# Varying a minibinder against Ferredoxin-4

Our target was Ferredoxin-4 from Rhodobacter capsulatus: MDKATLTFTDVSITVNVPTGTRIIEMSEKVGSGITYGCREGECGTCMTHILEGSENLSEPTALEMRVLEENLGGKDDRLACQCRVLGGAVKVRPA

We started from this minibinder: QSKPQRIKRLKRRTMRLYRRRFRKLNRKLLKVSDGDFDSPEAERIMDKISRLFRKFQRDIERRIRRLKRKIAREQ

A model of the two together, with the target as the first chain:
């Protein structure tokens, strides 16, 4: 069983999740401030700052990169509704 | 100020209204868990958190919709 470690530093909670889990799915369960407006990756409200483990995340699509740019996201920002944890350890907070 | 900046501030402001309630539940969850969220106690607390999160999420969505209408009128 493949698991990854995902830490939400705004609420100080670390969980073990199956690989492929979207960050927003666990944010809801642990009550992180990472929220969403559309779930389609179009609005940027789920923008998430990656503090550690960006190499363990799914690659952003062109749409995600455009939405991040339009919403003033930096190099270490991802959309929690599109971003999947693939392994290892990842630490995040609301952007 | 830009639309993304206004939305960011709105999210932060709205989260302040719920922060104490989330913190209380998060502390309770941490107390019953050593990173093992499979227990019935942890599951009940996560369910309470999920219900609070859905309320907070609906509030955010409503406020963002109102902000978007306001921005459109500011044309």
């Amino acid at each position: 069983m493949d698991k990854a470690t995902l830490t939400f530093t705004d609420v100080s909670i670390t969980v073990n999740v199956p690989t492929g889990t979207r960050i927003i799915e666990m944010s809801e369960k642990v009550g992180s401030g990472i929220t969403y407006g559309c779930r389609e990756g179009e609005c940027g409200t789920c923008m998430t700052h990656i503090l550690e483990g960006s190499e363990n995340l799914s690659e952003p699509t062109a749409l995600e990169m455009r939405v991040l740019e339009e919403n003033l996201g930096g190099k270490d920002d991802r959309l929690a509704c599109q971003c999947r944890v693939l392994g290892g350890a990842v630490k995040v907070r609301p952007a | 100020q830009s639309k993304p900046q206004r939305i960011k501030r709105l999210k932060r402001r709205t989260m302040r209204l719920y922060r104490r309630r989330f913190r209380k539940l998060n502390r309770k969850l941490l107390k019953v868990s050593d990173g093992d969220f499979d227990s019935p106690e942890a599951e009940r607390i996560m369910d309470k958190i999920s219900r609070l999160f859905r309320k907070f999420q609906r509030d955010i969505e409503r406020r963002i919709r109102r902000l978007k209408r306001k921005i459109a009128r500011e044309q």

Every structure and outcome here was predicted, with no experimental measurement behind it.

## The two helices

Our first step put histidine in place of Phe22, in the binder's first helix. The starting design had no reliable placement on the target, so we could assign the phenylalanine no partners. With this mutation, the predicted complex fared about as before. Its placement stayed uncertain, and the start remained our template, the best design so far, on which each step was built.

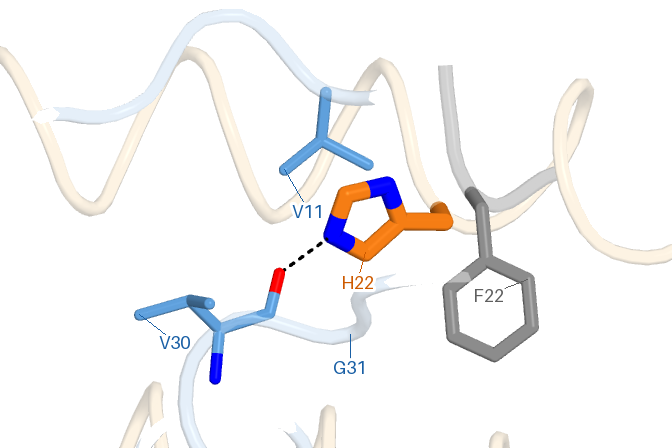
Histidine in place of Phe22, with the old side chain gray, the new one orange, and target Val11, Val30 and Gly31 blue. Dashes in these pictures mark polar contacts in a single prediction; the description keeps to bonds found in a majority of the models.

In the second helix, we tried alanine in place of Lys55 and glutamate in place of Gln57, again without known partners. Our calculations indicated that the pair was roughly neutral toward complex formation. There was still no trustworthy structure to interpret, and we kept neither.

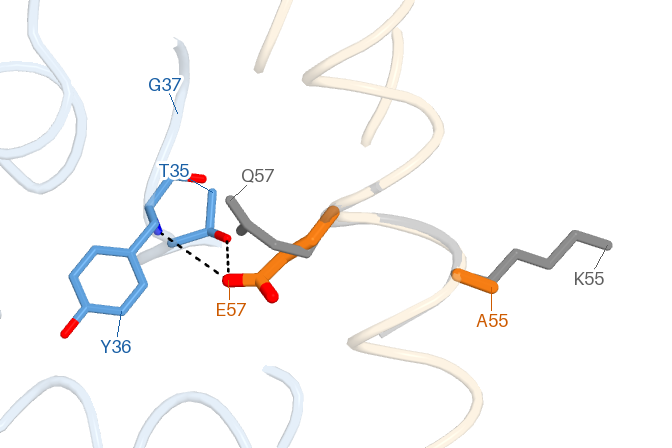
Alanine in place of Lys55 and glutamate in place of Gln57, with target Thr35, Tyr36 and Gly37.

Next came phenylalanine in place of Ile49, in the same helix, whose contacts were equally uncertain. From what the model said, this likely diminished binding. Without a dependable arrangement we could not say why, and isoleucine stayed.

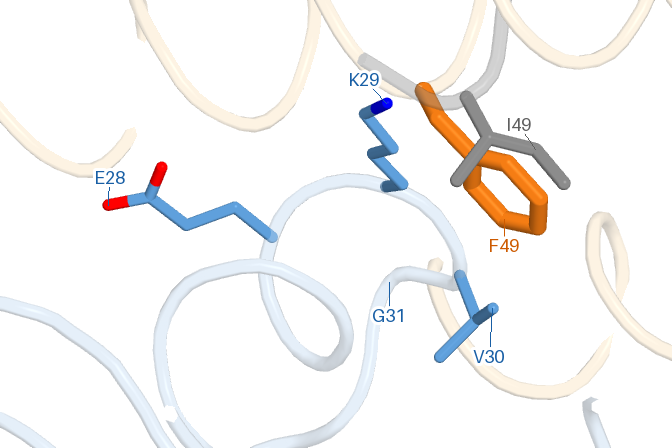
Phenylalanine in place of Ile49, with target Glu28, Lys29 and Val30.

Further along that helix we put tryptophan in place of Phe56, another residue without assignable contacts. Owing to this mutation, the predicted complex strengthened greatly, and we had a new template. The binder now took a defined position, with Trp56 against target Gly33 and Thr35. Glycine leaves its backbone exposed, and the broad indole ring probably covered that surface better than phenylalanine could.

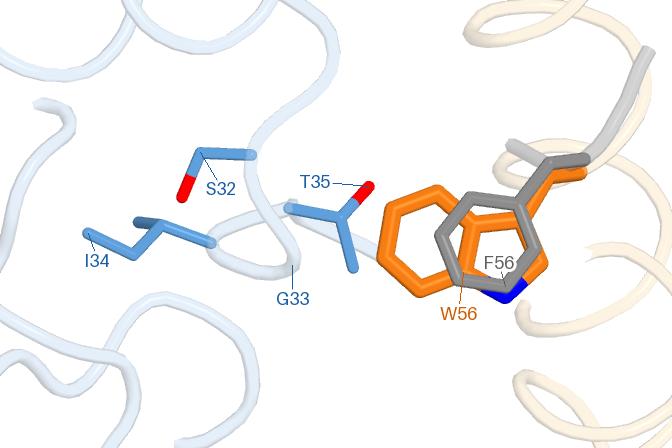
Tryptophan in place of Phe56, with target Gly33, Ile34 and Thr35.

## The first helix and its flanking loops

We then changed the first helix, with arginine in place of Lys8 and glutamine in place of Asn26. The lysine had grazed target Ala95, while the asparagine had touched target Val11 and hydrogen-bonded to the Val30 backbone. Our calculations indicated that the pair strongly favored complex formation, and both entered the template.

Arg8 now bonded to the backbone of target Asn71. Gln26 kept the asparagine's partners, reached target Ile13 and added a bond to the Gly31 backbone. Elsewhere, binder Asp36 settled against target Asn16, and binder Lys11 lost its packing against target Thr45. Longer reach plausibly helped, though we could not divide the credit between the mutations.

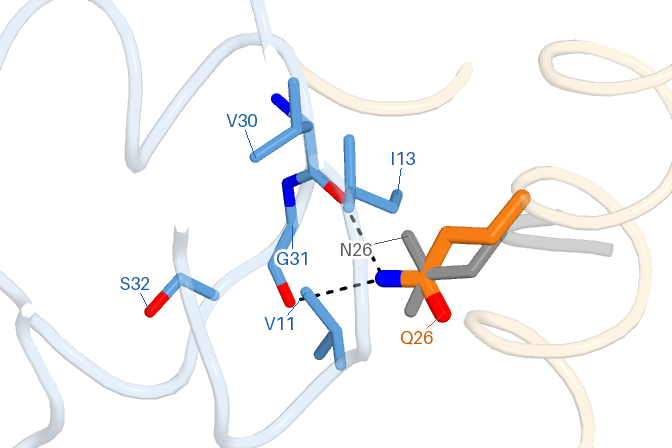
Glutamine in place of Asn26, with target Val11, Ile13, Val30 and Gly31.

In the loop between the helices, we tried asparagine in place of Gly35, whose backbone bonded to that of target Asn16. According to the model, this likely had little effect on binding, so glycine stayed. The bond survived, the asparagine touched target Thr14, and contacts appeared along both helices, all without evident benefit. A bond between backbones presumably needed no help from the side chain.

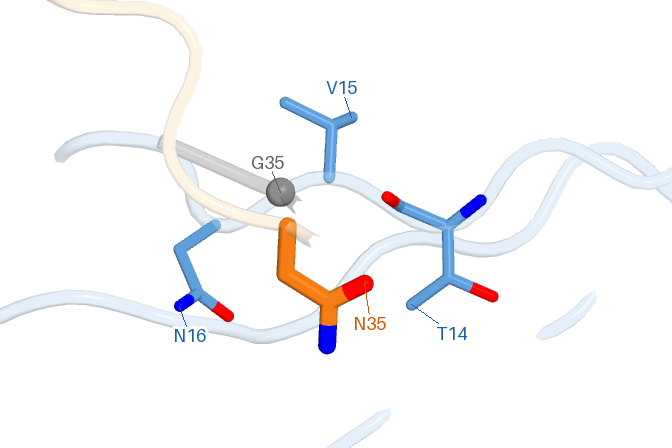
Asparagine in place of Gly35, with target Thr14, Val15 and Asn16.

The next step put tryptophan in place of Ser2, in the N-terminal tail, and phenylalanine in place of Arg12, in the first helix. The originals had only brushed target Leu72 and Ala95, respectively. Owing to these mutations, the modelled complex weakened, and we dropped them. Neither ring found a lasting partner. Binder Lys3 gained a salt bridge to target Glu40, but binder Phe53 lost target Ile34. We may have traded useful polar surface for exposed aromatic bulk.

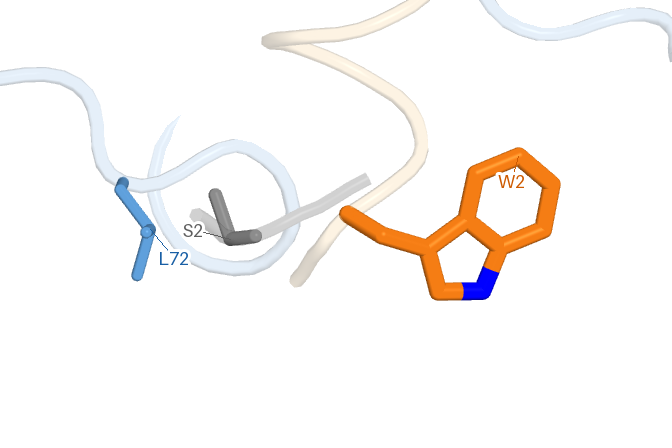
Tryptophan in place of Ser2, with target Leu72.

We also tried methionine in place of Arg12, which lay near target Ala95, with threonine in place of Asp36, a loop residue that touched and hydrogen-bonded to target Asn16. Our calculations indicated that this disfavored complex formation, so the template stood. Methionine made no steady contact and threonine scarcely reached Asn16, although binder Ile64 gained target Thr45. Losing either the arginine or the hydrogen bond could have been responsible.

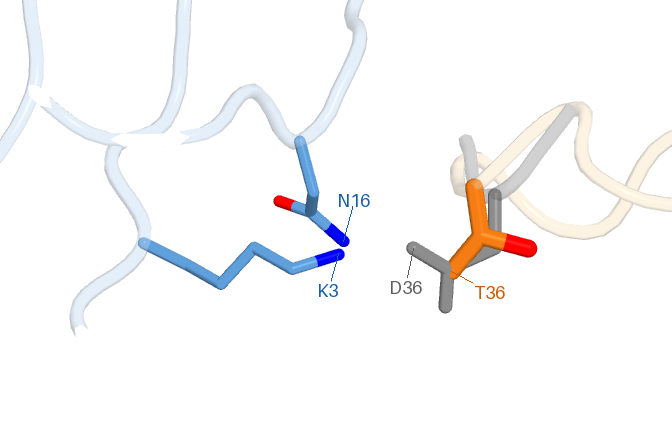
Threonine in place of Asp36, with target Lys3 and Asn16.

## Polar contacts across the interface

Back in the second helix, we put methionine in place of Glu61, which had formed a salt bridge with target Arg39. From what the model said, this likely enhanced binding slightly, and we carried it forward. Met61 gave up the bridge and lay against target Gly37. Exposed charges are already well served by water, so a little nonpolar packing may have been worth marginally more.

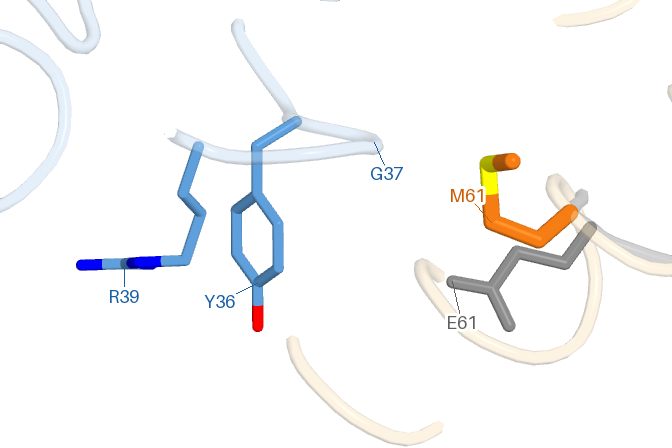
Methionine in place of Glu61, with target Gly37 and Arg39.

Then came alanine in place of Gln26 and histidine in place of Asp36. The glutamine had joined the first helix to target Val11, Ile13, Val30 and Gly31, and the aspartate had joined the loop to target Asn16. Owing to this pair, the predicted complex weakened sharply, and we kept neither.

Ala26 retained only Ile13, while His36 still hydrogen-bonded to Asn16 but lost its packing. Some contacts formed elsewhere, but binder Met46 and Ser50 let go of target Lys29 and Glu28. The glutamine's missing bonds to the target backbone seemed the likeliest cause, although that mutation was not tested alone.

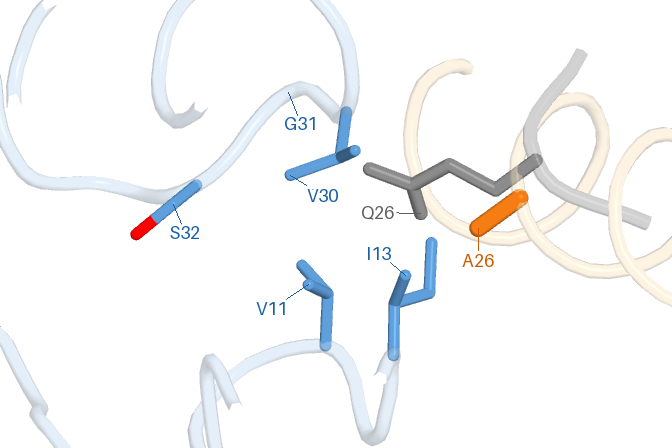
Alanine in place of Gln26, with target Val11, Ile13, Val30 and Gly31.

In the first helix we tried glutamine in place of Lys11, which bonded to the backbone of target Thr45. Our calculations indicated that this was about neutral, and lysine stayed. Glutamine made the same bond, and binder Ile60 met target Thr35. Apparently a hydrogen-bond donor sufficed here, charged or not.

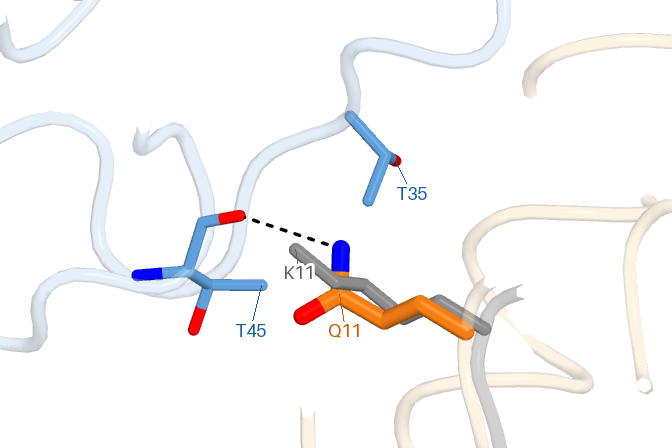
Glutamine in place of Lys11, with target Thr35 and Thr45.

## The second helix and the loop before it

Early in the second helix, we put valine in place of Met46, which rested on target Lys29. By the model's account, binding was likely unaffected, so the template held. Valine reached the same lysine, while binder Phe37 gained target Val30 and binder Ser50 lost target Glu28. Either nonpolar residue seemed adequate against the lysine's hydrocarbon stem.

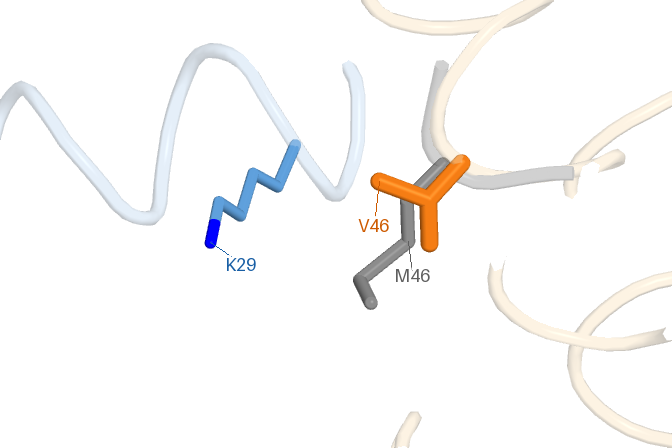
Valine in place of Met46, with target Lys29.

One turn along, we tried glutamine in place of Ser50, which touched target Glu28. With this mutation, the modelled complex held about as before, and we retained serine. The longer side chain met the same glutamate without adding a hydrogen bond, which may explain the indifference.

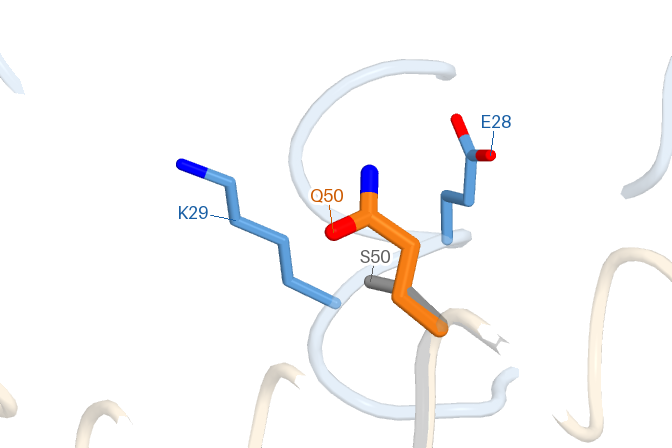
Glutamine in place of Ser50, with target Glu28 and Lys29.

Next we put tyrosine in place of Phe53, whose ring nestled among target Ser27, Glu28, Ile34, Thr35 and Tyr36. Our calculations indicated little change in complex formation, and phenylalanine stayed. Tyrosine filled the same site, exchanging packing against Ile34 for a bond to its backbone, and binder Arg54 leaned onto target Glu28. The new bond perhaps only repaid the cost of taking the hydroxyl out of water.

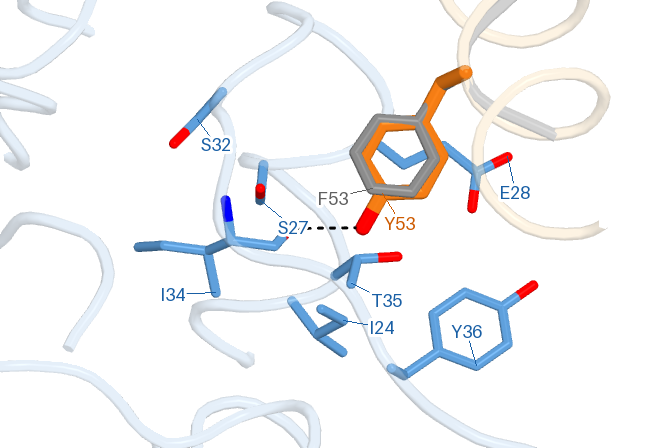
Tyrosine in place of Phe53, with target Ser27, Glu28, Ile34, Thr35 and Tyr36.

Another turn brought us to valine in place of Gln57, which lay against target Tyr36 and bonded to its backbone. From what the model said, this likely diminished binding, so we set it aside. Valine touched target Thr35 and Tyr36 but could not supply the bond. In the other helix, binder Pro4 lost target Asn71 and Leu72, and binder Lys11 lost its bond to target Thr45. The glutamine may therefore have helped to seat the whole binder.

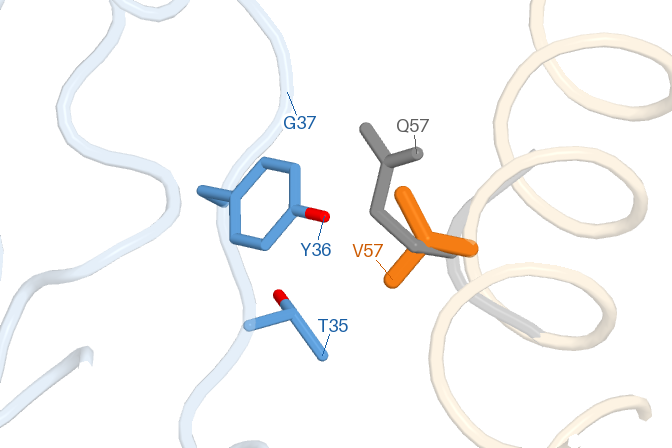
Valine in place of Gln57, with target Thr35, Tyr36 and Gly37.

We returned to the loop for threonine in place of Asp36, this time alone, replacing the side chain that bonded to target Asn16. With this mutation, the predicted complex stayed about as strong, and the template was unchanged. Threonine only skimmed target Lys3 and Asn16, so the bond appeared dispensable. That pointed to methionine in place of Arg12 as the likelier cause of the earlier paired loss, though the template had since gained Met61.

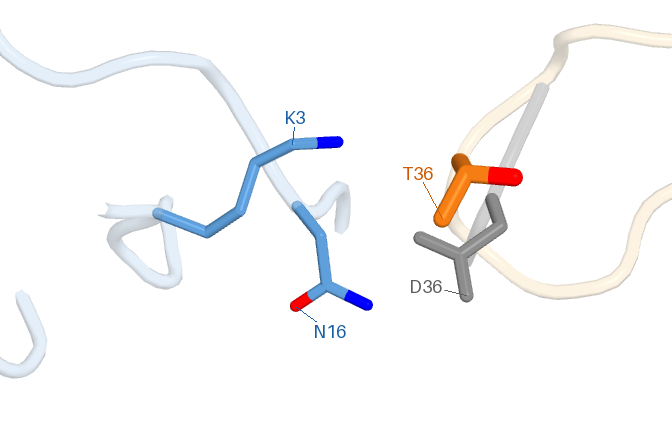
Threonine in place of Asp36, with target Lys3 and Asn16.

## The whole interface

Our best design carried Arg8, Gln26, Trp56 and Met61, and was predicted to bind far better than the start: QSKPQRIRRLKRRTMRLYRRRFRKLQRKLLKVSDGDFDSPEAERIMDKISRLFRKWQRDIMRRIRRLKRKIAREQ

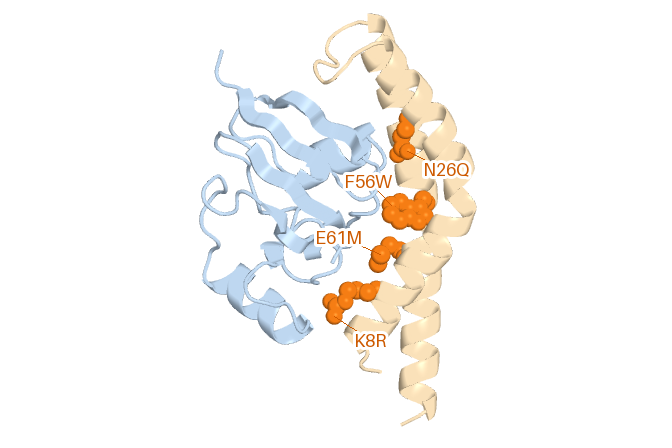
The final complex, with the target pale blue, the binder pale orange, and side chains that differ from the start as orange spheres.

So what did this target want from a binder? The predictions favored an aromatic center, with tryptophan at binder position 56 over target Gly33 and Thr35, and phenylalanine or tyrosine at 53. Around it, they favored long polar side chains that reached the target's backbone: glutamine at 57, lysine or glutamine at 11, and glutamine at 26 together with arginine at 8. Methionine at 61 helped slightly, while positions 35, 36, 46 and 50 tolerated the single substitutions we tried.

The predictions disfavored phenylalanine at 49, where isoleucine fitted against target Lys29 and Val30, and both paired mutations that removed binder Arg12. They also argued against replacing the glutamine at 57, and probably that at 26, with a short nonpolar residue unable to bond to the target's backbone.